# Mutations in a minibinder against a high-potential iron-sulfur protein

The target is the high-potential iron-sulfur protein from Cellvibrionaceae.

Target sequence: MKLSGIGAGLALIPVTNLAVAQAPVQVSPTDPQASALGYVEQSPQAASNCANCAQAKGDLSAEWVGCNIFPGKEVKAAGWCKVWSPRPQ

Starting binder sequence: PSVAAMLVADLREMVKEVKANPGDKKKRAGLKHTAKNMIKIFEDEGAPEEVIAEAKELLRELS

Backbone model:
């Protein structure tokens, strides 16, 4: 016997979670904590950026990467800040 | 609530996670480096002494 999943109206809430619920949680250089750390979206140093930082997490090849310093948010992979630390090899 | 105090609260959570996983020496070493840099910023910018002292205590817990 198969389940006749009828009136599955519970699915329409996803519309509200598309852009708004998943709005980019991206750190801005003007955010108070980011500004205090000198965060920029384009690193002034060719060899050091958020993608190779000790605090980076998630998909390090993505344009926006997670950062432990900004829990629940992402930073620009090409960015940098004053607390950048090399990833231990 | 000062920005420095908010950053120390984040540091405290990161230290807690490192202590929960003591076998991960790489994560501990990376956090020590991050904490040292954070303390330098606090000192350079004149953060409250109590905030700096807490950050230094957290760094000591990683050693």

All structures and binding effects described here are computed predictions, not measurements.

## 1. M6→I and L7→K

Both mutations lie in binder helix 1, where M6 rests against target Q33 and L7 against target Q33 and L37. Predicted binding is far weaker, and the starting design remains the running best. The variant cannot be placed reliably on the target. A charged lysine beside the nonpolar L37 is a plausible cause, but its effect cannot be separated from that of M6→I.

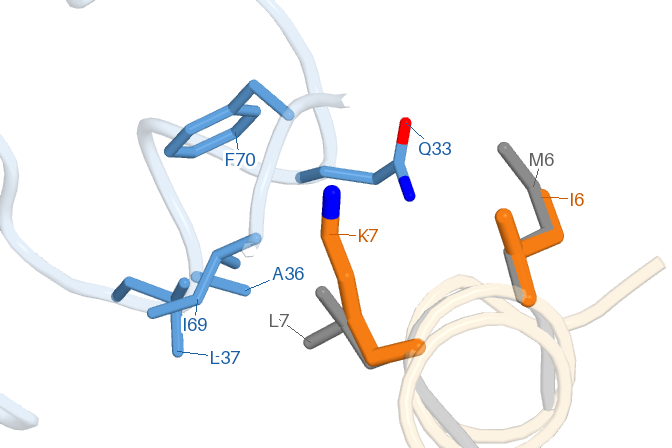
L7→K and M6→I near target Q33, A36 and L37, with old side chains in gray, new ones in orange and target residues in blue. Dashes in these pictures mark polar contacts in a single prediction; the text follows the consensus of the predictions, so the two can differ.

## 2. K26→F

Binder K26, in helix 2, lies along target P88 and Q89 and hydrogen-bonds to the Q89 backbone. With phenylalanine here, the design ranks lower. The ring still meets P88, but the Q89 contacts disappear, as does a hydrogen bond from binder H33 to target S85. Phenylalanine has no side-chain donor to replace the lysine amine, which probably explains part of the loss.

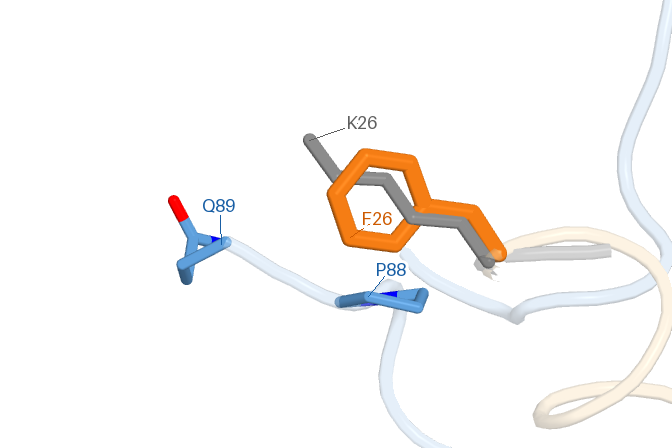
K26→F beside target P88 and Q89.

## 3. L7→I

This variant replaces binder L7, which contacts target Q33 and L37, with its isomer. It is far inferior by the score, and no dependable binding mode emerges. Because size and hydrophobicity hardly change, shape is the likely issue: isoleucine branches next to the backbone, which may suit both the helix and the target surface less well.

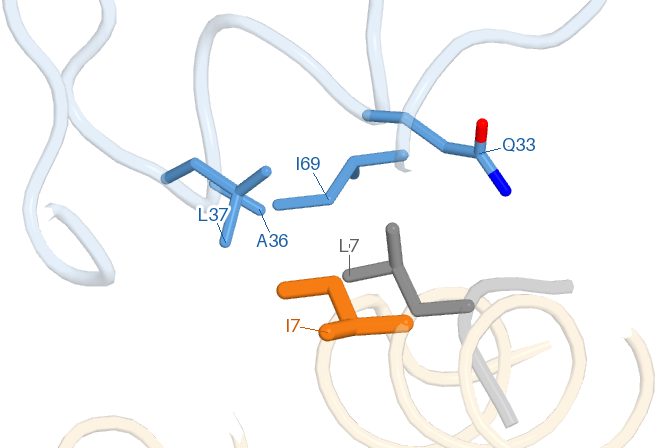
L7→I among target Q33, A36, L37 and I69.

## 4. L7→I and K26→E

The same isoleucine, facing target Q33 and L37, is paired with a charge reversal at binder K26, the partner of target P88 and Q89. The variant ranks far below the running best, and its position on the target is uncertain. Glutamate cannot donate the lysine's hydrogen bond, but L7→I causes a large drop alone, so the contribution of K26→E is unknown.

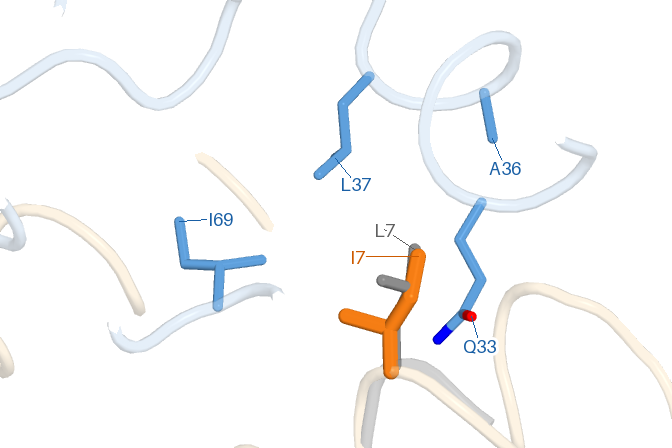
L7→I, one of the two mutations, with target Q33 and L37.

## 5. K26→Q

Glutamine takes the place of binder K26, next to target P88 and Q89. Predicted binding is much weaker, with no trustworthy complex to inspect. Glutamine can donate hydrogen bonds but is shorter and neutral. Together with K26→F, this suggests that lysine's reach or charged tip matters, although it does not explain why glutamine costs more than phenylalanine.

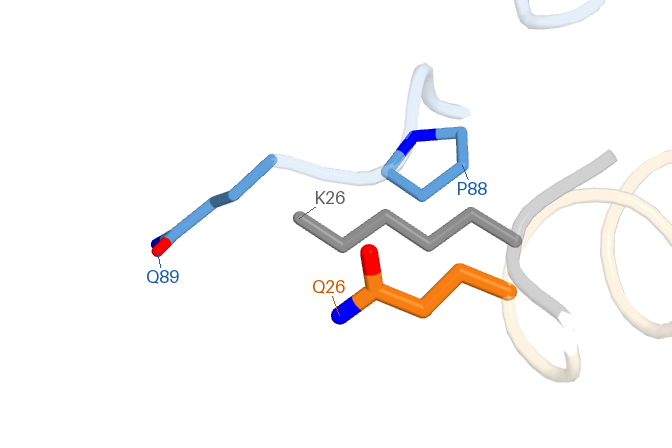
K26→Q next to target P88 and Q89.

## 6. H33→K and N37→S

In helix 2, binder H33 hydrogen-bonds to target S85 and touches P86, while binder N37 contacts target V83 and hydrogen-bonds to the W84 backbone. Replacing both gives a variant that ranks far lower and has no well-defined placement. Serine may be too short to reach the backbone as asparagine does, though the lysine could also contribute.

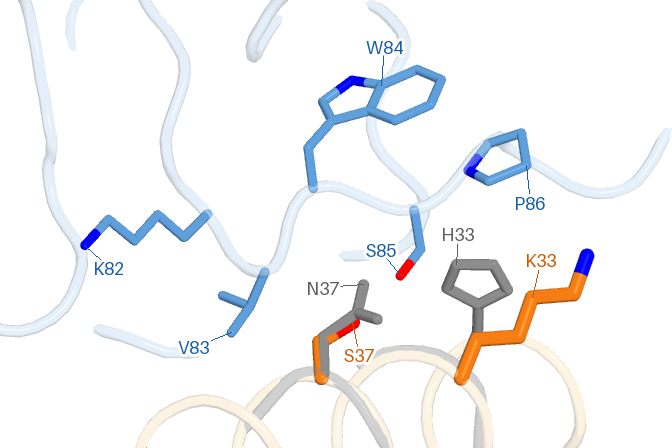
N37→S and H33→K along target V83, W84, S85 and P86.

## 7. M14→L and L31→Y

Binder M14, in helix 1, sits against target N68 and I69, whereas binder L31, in helix 2, only grazes target Q55. By the score, the double mutation is far inferior. Its contacts cannot be predicted reliably. Leucine may lack methionine's flexible reach, or the bulky tyrosine may crowd its surroundings, and the variant does not distinguish these possibilities.

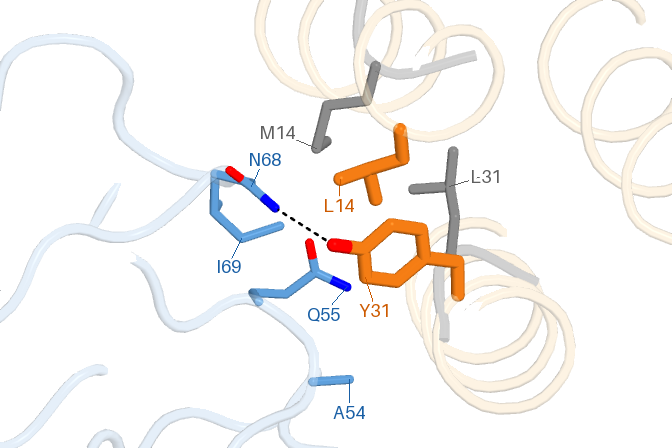
M14→L and L31→Y near target Q55, N68 and I69.

## 8. L31→Y and N37→V

Tyrosine again replaces binder L31 at the fringe of target Q55, while valine replaces binder N37, which engages target V83 and W84. Predicted binding is far weaker, and the bound arrangement is unresolved. A valine side chain cannot hydrogen-bond to the W84 backbone, a likely cost. However, L31→Y is shared with the previous variant and may be harmful too.

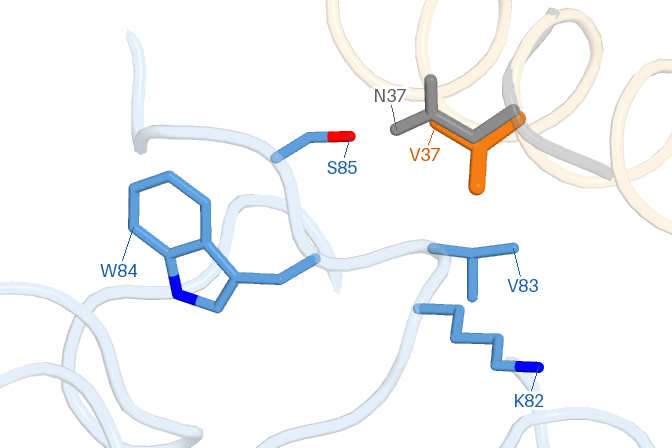
N37→V facing target V83, W84 and S85.

## 9. M38→Y and I41→D

Farther along helix 2, binder M38 brushes target V83 and binder I41 leans on target K82. The variant ranks much lower and yields no convincing complex, so the starting design is still the running best. Aspartate could in principle pair with K82, but its charge may be poorly tolerated near the nonpolar target L37 and V83. The added bulk of tyrosine is another possible cause.

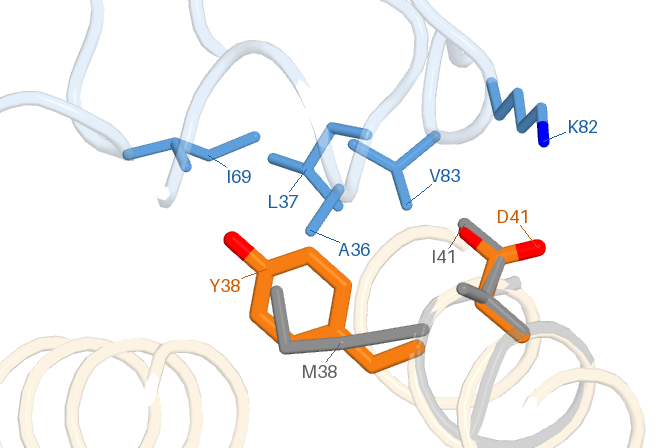
I41→D and M38→Y with target L37, K82 and V83.

## 10. D10→N and H33→Q

Binder D10, in helix 1, hydrogen-bonds to target Q33. Binder H33 hydrogen-bonds to target S85 and contacts P86. With amides at both positions, predicted binding is far stronger, and both mutations pass into the running best.

Binder N10 now hydrogen-bonds to the backbone of target I69 and rests on P71, while binder M14 gains contact with target Q55. The binder's new Q33 touches target S85 without a hydrogen bond, and binder T34 also loses its hydrogen bonding to S85 in this model. Unlike aspartate, asparagine can donate to a backbone carbonyl and brings no charge to bury. That may outweigh the losses at S85, but neither mutation is tested alone.

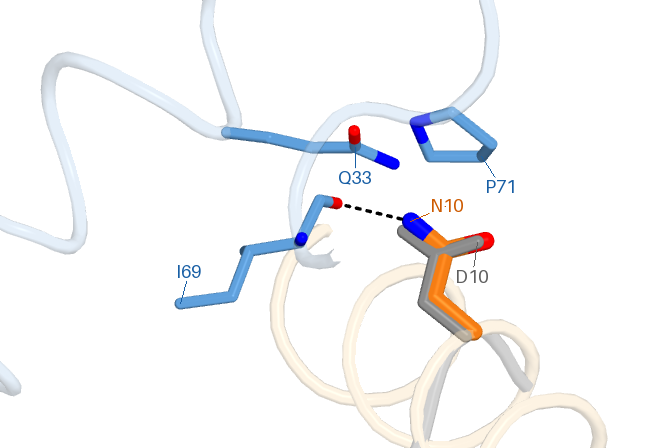
D10→N with target Q33, I69 and P71.

## 11. R12→K and N37→I

Binder R12, in helix 1, has no consistent contact with the target, whereas binder N37 meets target V83 and bonds to the W84 backbone. The variant is far inferior to the running best by the score and lacks a reliable binding geometry. Losing the asparagine's hydrogen bond is the likelier cause, consistent with the serine and valine variants, although each includes a second mutation.

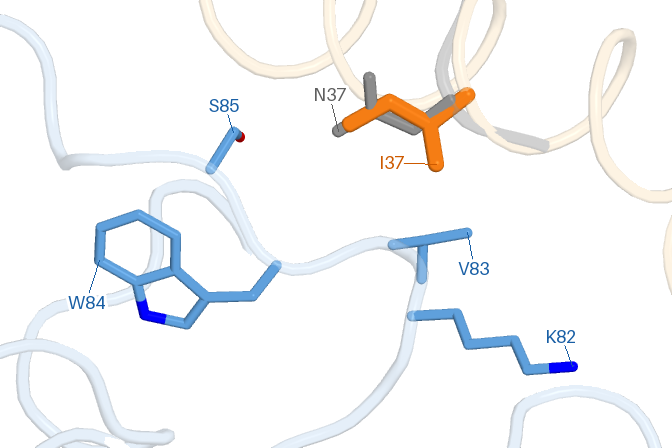
N37→I beside target V83 and W84.

## 12. I41→V

This mutation trims one carbon from binder I41, which lies against target K82. The variant ranks higher and becomes the running best, adding V41 to binder N10 and Q33. Valine retains the K82 contact, and binder M38 now settles against target V83. The smaller side chain may let this part of helix 2 sit closer while keeping it nonpolar.

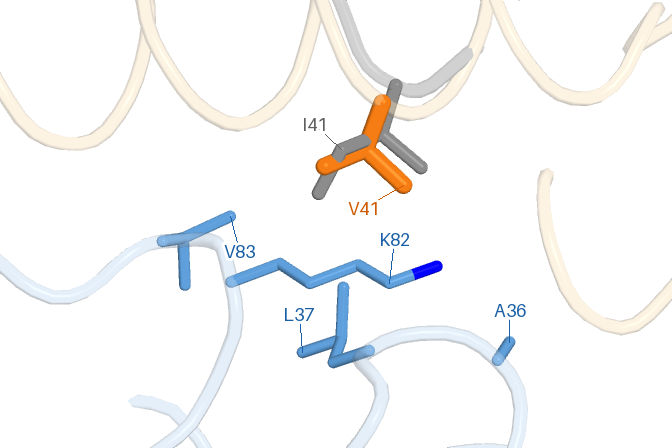
I41→V near target L37, K82 and V83.

## 13. N10→V and G30→T

Binder N10 bonds to the target I69 backbone and contacts P71. Binder G30, in helix 2, skims target A54, Q55, S85 and P88. Mutating both makes predicted binding much weaker and leaves the binder's placement in doubt. Valine removes the hydrogen-bonding amide, and threonine adds bulk where there may be little room, so either could be responsible.

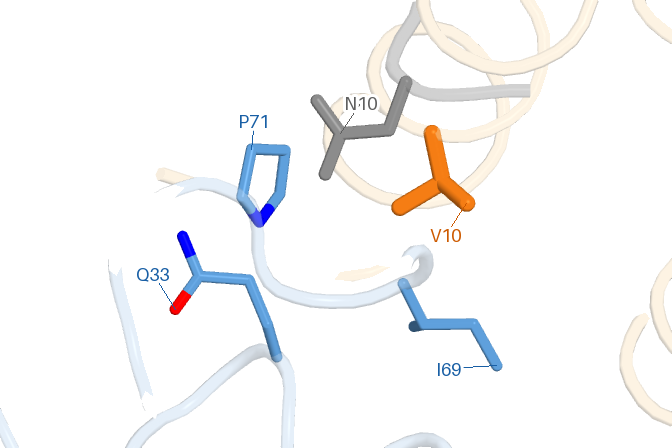
N10→V alongside target Q33, I69 and P71.

## 14. M14→V and V41→P

In the running best, binder M14 contacts target Q55 and N68, and binder V41 contacts target K82. The variant ranks far lower. It adopts a different binding orientation, in which V14 only brushes target V83 and P41 makes glancing contact with target A54, Q55, N68 and P88. Proline tends to disrupt helices and valine is much shorter than methionine, so both may undermine the original fit.

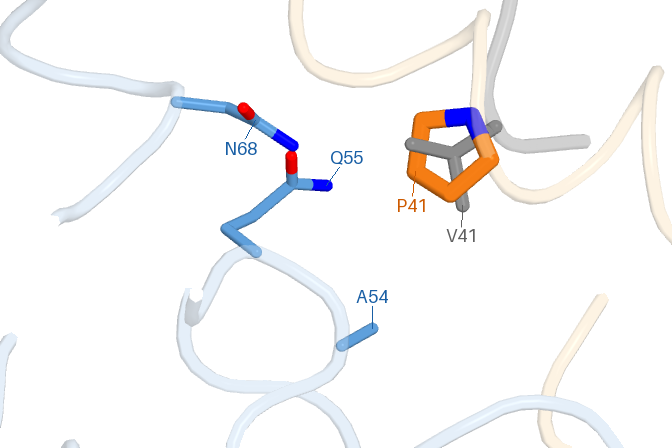
V41→P with target A54, Q55 and N68.

## 15. M6→Q and V41→L

Glutamine replaces binder M6 against target Q33, and leucine replaces binder V41 against target K82. Predicted binding is essentially unchanged, and neither mutation is carried forward. Q6 keeps the contact with target Q33 and adds a hydrogen bond to it, while L41 reaches target L37 and V83 as well as K82. The extra contacts do not explain the level result. Both mutations may be neutral, or their effects may cancel.

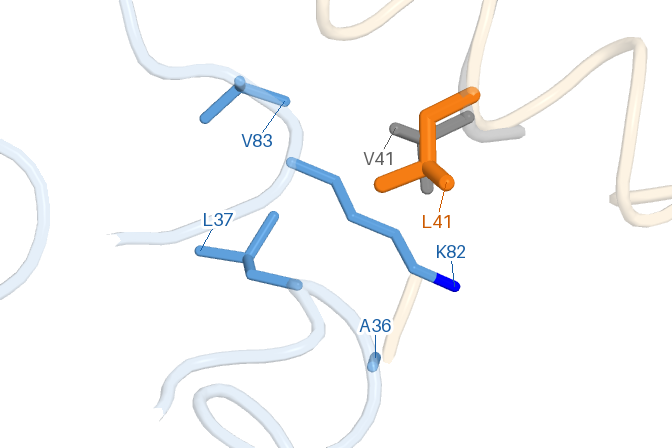
V41→L among target L37, K82 and V83.

## 16. T34→Q

In the model of the running best, binder T34, in helix 2, sits against target Q55 and hydrogen-bonds to it and, once again, to S85. Glutamine here is far inferior by the score. Q34 keeps the Q55 bond and extends to target I69 and V83, but has no bond to S85. The compact threonine probably bridges Q55 and S85 in a way the longer amide cannot.

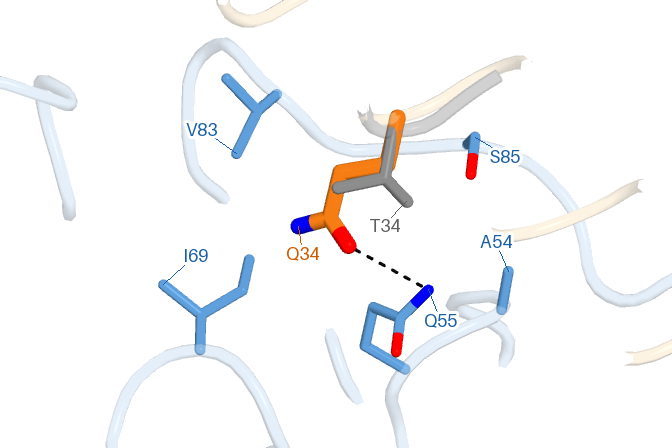
T34→Q amid target Q55, I69, V83 and S85.

## The final design and what the target favors

The best design overall is variant 12, which carries D10→N, H33→Q and I41→V. Its predicted binding is far stronger than that of the starting design, and its interface is modelled with confidence.

Final binder sequence: PSVAAMLVANLREMVKEVKANPGDKKKRAGLKQTAKNMIKVFEDEGAPEEVIAEAKELLRELS

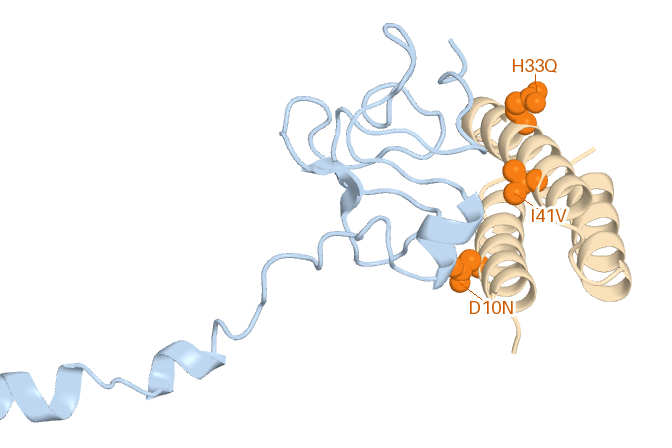
The final complex, with the target in pale blue, the binder in pale orange and the side chains that differ from the start as orange spheres.

On binder helix 1, the predictions favor leucine at position 7 against target Q33 and L37, where even isoleucine is costly. Paired mutations point less directly to a neutral amide at position 10 for the target I69 backbone, and to a long, flexible methionine at position 14 beside target Q55 and N68. Binder V3 and M6 also cover target Q33, and position 6 appears to accept glutamine.

On helix 2, the predictions favor lysine at position 26 for the target Q89 backbone, threonine at position 34 between target Q55 and S85, and a small nonpolar valine at position 41 against target K82. Paired mutations also support asparagine at position 37 for the target W84 backbone and glutamine at position 33 beside target S85. Binder M38 adds nonpolar contact with target V83, and binder E45, never mutated, forms a salt bridge with target K82.

The predictions disfavor replacing the side chains that hydrogen-bond to the target backbone, branching next to the backbone at position 7, and the longer glutamine at position 34. With less certainty, they also argue against lysine at position 7, added bulk at positions 30, 31 and 38, and aspartate or proline at position 41. Against this target, well-placed hydrogen bonds and side-chain shape appear to matter more than touching additional residues.